Scientist: Which surface does the binder cover? The target is a 4,5-dioxygenase from Alphaproteobacteria, possibly a single domain.

Target: MDTVESSVIFGYHAHTNFDLDVRDTAVALREEIGKRFDVTLGRVWDKPVGPHLKPMFQVAFTPEQFDKVVPWLMVNHQGLSIFIHPETGDEVQDHRDNALWINEKIGIDIGGLG

Starting binder: SEELRKMSYSELSKALAGMSAEEALKAVEDLIEHADRPQEKMYRGVIKDLIEEAIKQGKEAELKADPKELARI

Backbone model:
Amino acid sequence: MDTVESSVIFGYHAHTNFDLDVRDTAVALREEIGKRFDVTLGRVWDKPVGPHLKPMFQVAFTPEQFDKVVPWLMVNHQGLSIFIHPETGDEVQDHRDNALWINEKIGIDIGGLG
Amino acid sequence: SEELRKMSYSELSKALAGMSAEEALKAVEDLIEHADRPQEKMYRGVIKDLIEEAIKQGKEAELKADPKELARI
Repeated sequence: MDTVESSVIFGYHAHTNFDLDVRDTAVALREEIGKRFDVTLGRVWDKPVGPHLKPMFQVAFTPEQFDKVVPWLMVNHQGLSIFIHPETGDEVQDHRDNALWINEKIGIDIGGLG
Repeated sequence: SEELRKMSYSELSKALAGMSAEEALKAVEDLIEHADRPQEKMYRGVIKDLIEEAIKQGKEAELKADPKELARI
């Protein structure tokens, strides 16, 4: 069995998806994440961008933050779907094969990844 | 051109960030016309809107797409 060490992961992205009718909830969640954790907050996109199928915002964090941020999102997602993937330098694999979803899986545009 | 049309979302964002606003706008208009998938066309439309807004704000000679925002997807 061919394996790699998880230390190849140098960061994570969490993309919180929302519909515009609950945008205020998404913005409030984004602010709460930034207050609580040592993360980088992305801008709020009111349209699907890149491979993402709904409006979303990104949160970027280091592996040291994973066990603080991700469990909090599991119990505080506010009904929103959150796409979480590692950063390894292989963008296609990171998004397509190595991701997880909190709440409902929405999917991504695989065709645009490469 | 044809090389841009084959790029992933991430590769395209980086390539456009290296162009002037006028170059990027022409490239994106071509990409919109040759989009194969609805999500691809929509995202290219978002990029075009960002470039046009920057140009209209009087920053044409000094404007480039913000590479950090384009890469944060």

Colleague: It covers a patch of loops bordered by short helices and histidine-bearing strands. All structures and binding outcomes here are computer predictions, with nothing measured.

Scientist: What does M to I at position 42 of the binder do?

Colleague: It is predicted to improve binding. The starting design has no reliable placement, whereas I42, in the binder's fourth helix, rests against target P48. A branched hydrophobic side chain plausibly suits that proline ring. This becomes the running best.

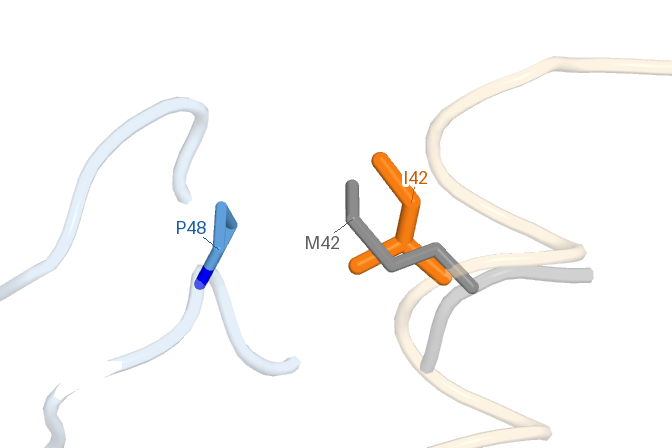
M to I at position 42 beside target P48, with the old side chain gray, the new one orange and target residues blue. Only one of the repeated predictions is pictured each time, with dashes for its possible hydrogen bonds; the text counts only contacts that most of the models share.

Scientist: And K to I at position 14, A to V at 15 and Y to F at 43?

Colleague: Together they are predicted to improve binding, and all carry forward. Positions 14 and 15, in the second helix, make no lasting target contact before or after. F43 lies against target V49 and G50, as tyrosine does. The binder's terminal I73 leaves target V49 for P51 and E91 and gains a backbone hydrogen bond to H85. No single substitution can take the credit.

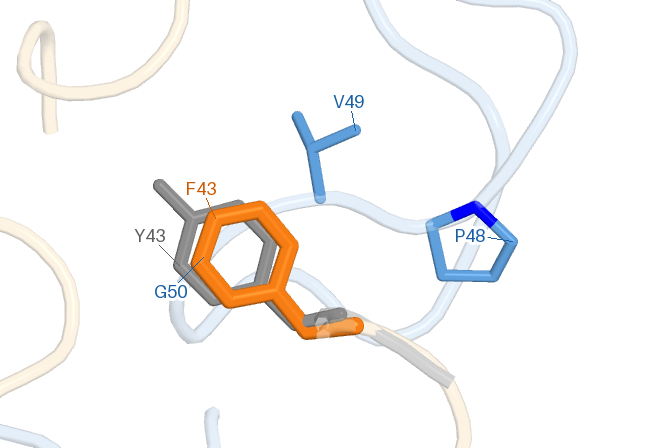
Y to F at position 43, with target P48, V49 and G50.

Scientist: What about Q to H at position 39, D to E at 49 and I to V at 73?

Colleague: That combination is predicted to impair binding severely, leaving no dependable pose. In the running best, Q39 hydrogen-bonds to the target backbone at G50 and H52, D49 forms a salt bridge with target K47, and I73 nestles against target P51, E91 and H95. Three anchors change at once, so the cause is unclear.

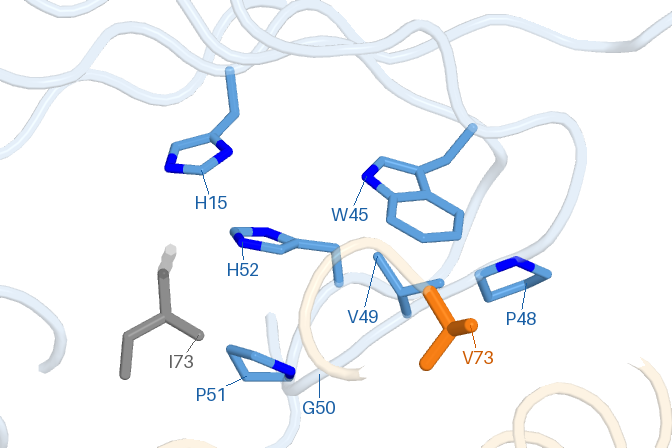
I to V at position 73, overlaid on the earlier pose near target H15, W45 and P51.

Scientist: Suppose D to E at position 49 comes with S to N at position 8?

Colleague: This pair is also predicted to impair binding greatly. E49 keeps the bridge to target K47, and N8, in a loop, adds target G114 to serine's contact with L113. However, binder R72 loses its hydrogen bond to target Q58, and I73 slips off E91 and H95. A loosened tail may be the cost, though either substitution could be responsible.

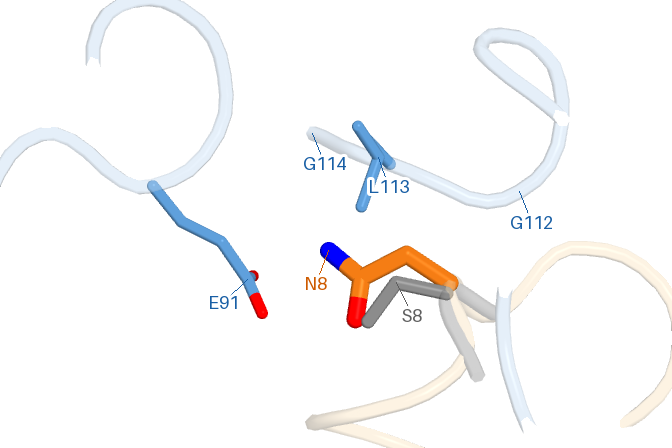
S to N at position 8, with target L113 and G114.

Scientist: How does R to Y at position 72 fare?

Colleague: It is predicted to impair binding. In the binder's tail, tyrosine replaces arginine's hydrogen bond to target Q58 with broad packing, including W45, V49 and M56, and bonds to R43 and H52. The extra contacts don't explain the decline, and the running best keeps arginine.

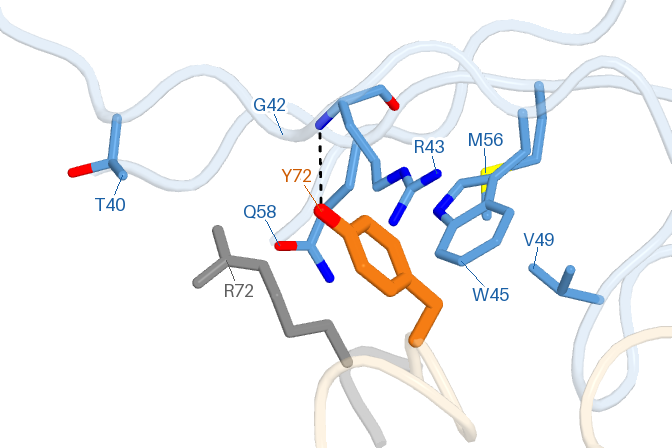
R to Y at position 72, among target R43, W45, V49, M56 and Q58.

Scientist: And S to D at position 8 with E to K at 69?

Colleague: They are predicted to impair binding sharply, with no reliable pose. S8 normally touches target L113, while E69, in the sixth helix, grazes target G42, R43 and W45. Lysine might repel R43, or aspartate might sit poorly beside leucine.

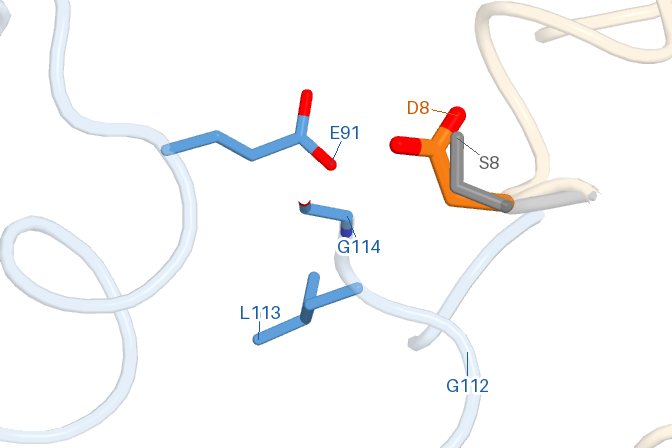
S to D at position 8, overlaid on the earlier pose near target L113 and G114.

Scientist: What happens with R to T at position 37?

Colleague: On its own, it is predicted to impair binding heavily, and the placement becomes uncertain. From a binder loop, R37 forms a salt bridge with target D109 and hydrogen-bonds to the backbone of G111. Threonine is short and neutral, so it probably cannot replace that link.

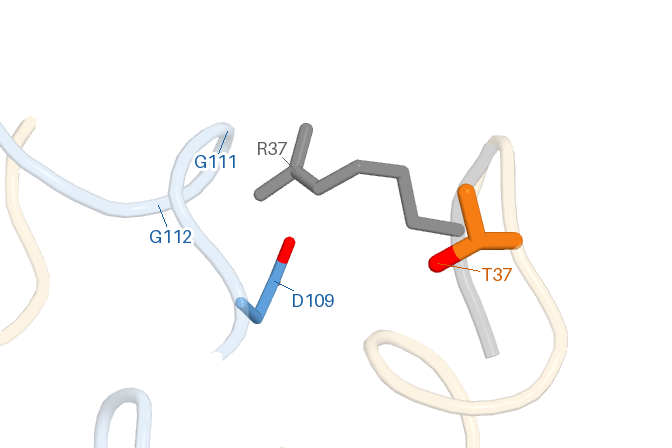
R to T at position 37, overlaid on the earlier pose near target D109 and G111.

Scientist: And E to M at position 40?

Colleague: This too is predicted to impair binding badly. E40, in the fourth helix, only brushes target D109, and methionine brushes D109 and G112. Binder R37 loses its packing against D109, so the glutamate may help position that arginine.

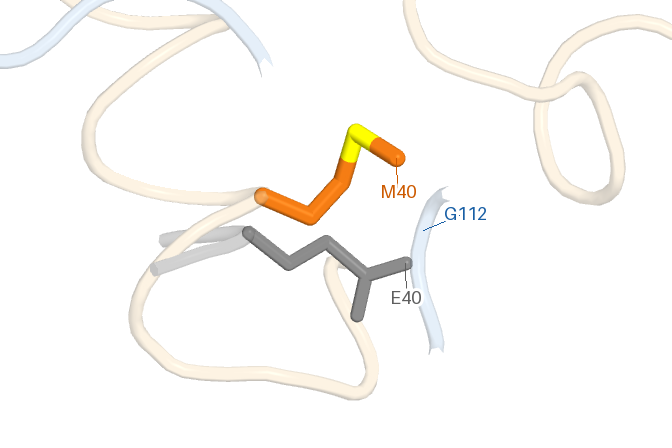
E to M at position 40, near target G112.

Scientist: What about R to Q at position 72?

Colleague: Glutamine is predicted to improve binding and joins the running best. It gives up the bond to target Q58 but settles against W45, V49 and M56, with its backbone bonding to H52. The backbone of binder I73 also gains a bond to target H13. A neutral side chain less bulky than arginine or tyrosine may seat the tail better.

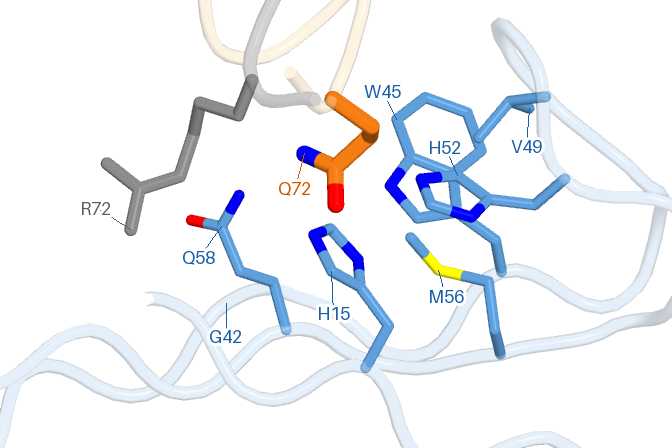
R to Q at position 72, among target W45, V49, H52, M56 and Q58.

Scientist: Then Q to H at position 39 with Q to N at 72?

Colleague: The pair is predicted to improve binding, so both carry forward. H39 preserves glutamine's bonds to the target backbone at G50 and H52 and its packing on L53 and D109, while adding P48 and P51. N72 leaves target W45 but hydrogen-bonds to H15 and Q58. Binder I42 no longer touches P48, so that contact seems dispensable here.

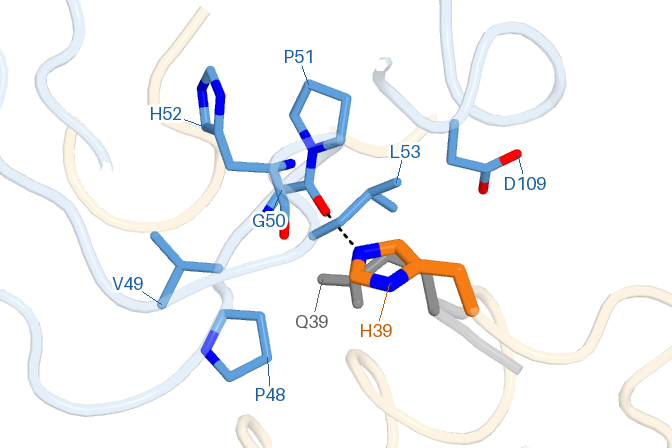
Q to H at position 39, with the target loop from P48 to L53 and D109.

Scientist: What does I to Q at position 73 do?

Colleague: It is predicted to impair binding substantially. Isoleucine packs against target P51, E91 and H95, with its backbone bonded to H13, H85 and H95. Glutamine shifts toward V49 and M56, and its backbone partners become H15, H52 and H95. Binder S10 also loses its bond to target E91. The hydrophobic side chain probably holds the chain's end in register.

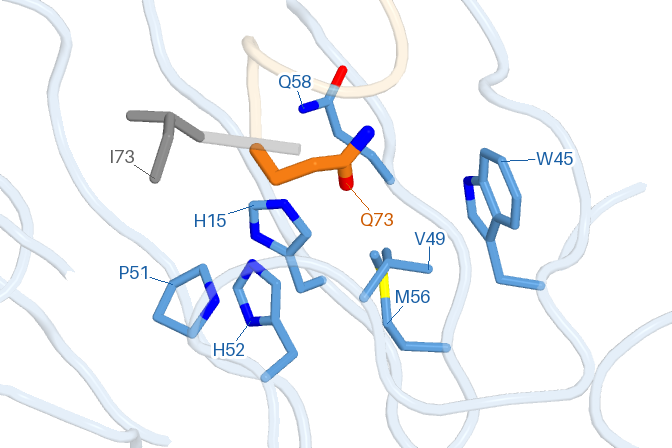
I to Q at position 73, near target H15, V49, P51, H52 and M56.

Scientist: And going back, H to Q at position 39?

Colleague: The reversal is predicted to impair binding strongly. Glutamine keeps the bonds to the target backbone but loses P48 and P51, and binder N72 loses target H15. This isolates histidine's value alongside N72, likely because its ring can both hydrogen-bond and pack against prolines.

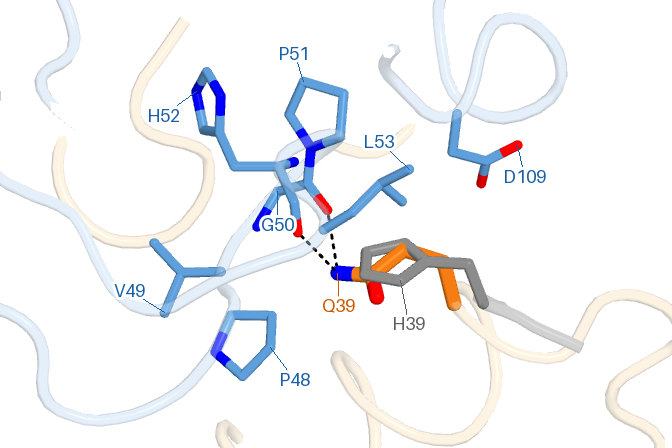
H to Q at position 39, with target P48, G50, P51 and H52.

Scientist: How about F to V at position 43?

Colleague: Valine is predicted to impair binding. It still touches target V49 and G50, but binder H39 loses target P48 and N72 loses Q58. An aromatic ring may cover this loop more fully and steady the other contacts.

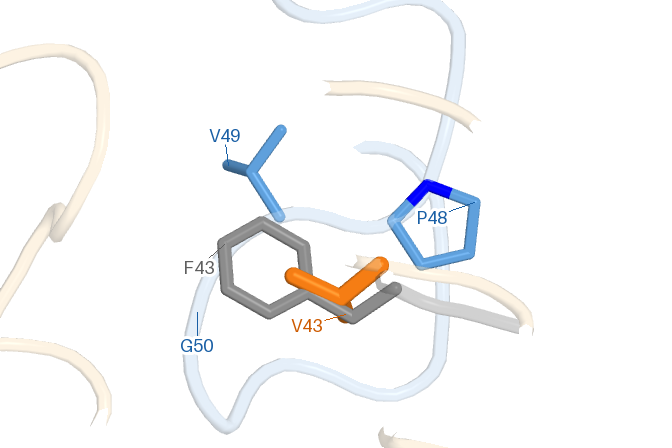
F to V at position 43, with target P48, V49 and G50.

Scientist: And E to R at position 40?

Colleague: Arginine is predicted to impair binding drastically, with no trustworthy pose. Glutamate's faint contact with target D109 doesn't explain that. As with methionine, removing a negative charge near binder R37 may disturb that anchor.

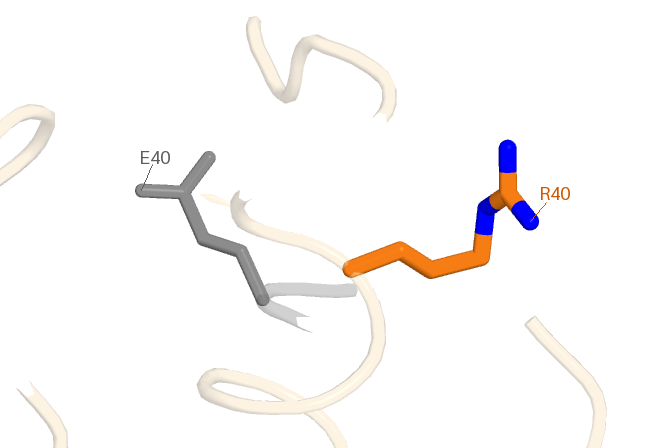
E to R at position 40, overlaid on the earlier pose, with no target residue close enough to draw.

Scientist: What about L to Y at position 50?

Colleague: That design is predicted to impair binding severely and lacks a reliable placement. L50, in the fourth helix, rests on target W45. Tyrosine may be too bulky or polar for the space beside that tryptophan.

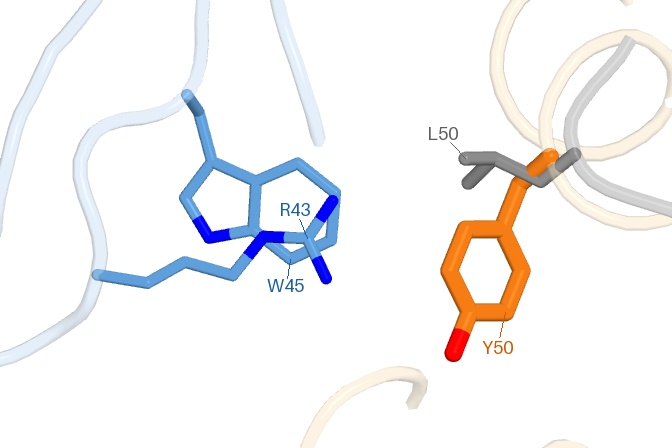
L to Y at position 50, overlaid on the earlier pose near target R43 and W45.

Scientist: And S to V at position 13?

Colleague: It is predicted to improve binding and enters the running best. Neither residue makes lasting target contact from the second helix, so contacts offer no explanation. Valine might firm up the binder's own packing.

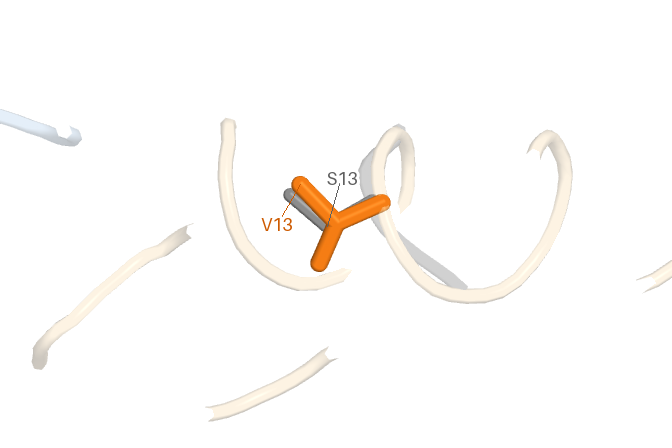
S to V at position 13, with no target residue close enough to draw.

Scientist: What does I to N at position 73 do?

Colleague: Asparagine is predicted to impair binding greatly, leaving no dependable pose. Like glutamine, it puts a polar amide where isoleucine packs against target P51, E91 and H95, which probably unseats the chain's end.

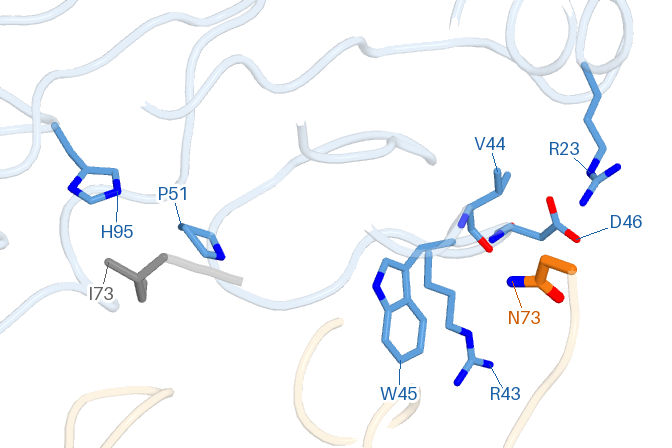
I to N at position 73, overlaid on the earlier pose near target W45, P51 and H95.

Scientist: Which design is best overall?

Colleague: The one that adds V13 to I14, V15, H39, I42, F43 and N72. It has a confident modelled interface and is predicted to bind far better than the start.

Final binder: SEELRKMSYSELVIVLAGMSAEEALKAVEDLIEHADRPHEKIFRGVIKDLIEEAIKQGKEAELKADPKELANI

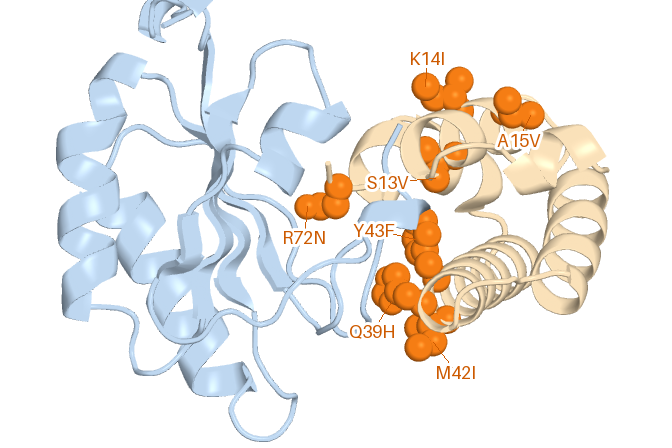
The final complex, with the target pale blue, the binder pale orange and side chains differing from the start as orange spheres.

Scientist: So what does this target want from a binder?

Colleague: The predictions favor covering the target loop from W45 to L53 with histidine at binder position 39, an aromatic at 43 and leucine at 50, with D49 pairing with target K47. Target D109 takes a salt bridge from R37, with E40 kept nearby. Binder Y9 and S10 also bond to target D109 and E91, though neither is varied here. By the target's histidines, the favored tail has a small neutral amide at 72 and isoleucine at 73. The predictions argue against shortening R37, replacing E40, putting tyrosine at 50 or 72, shrinking F43, or ending the chain with a polar amide.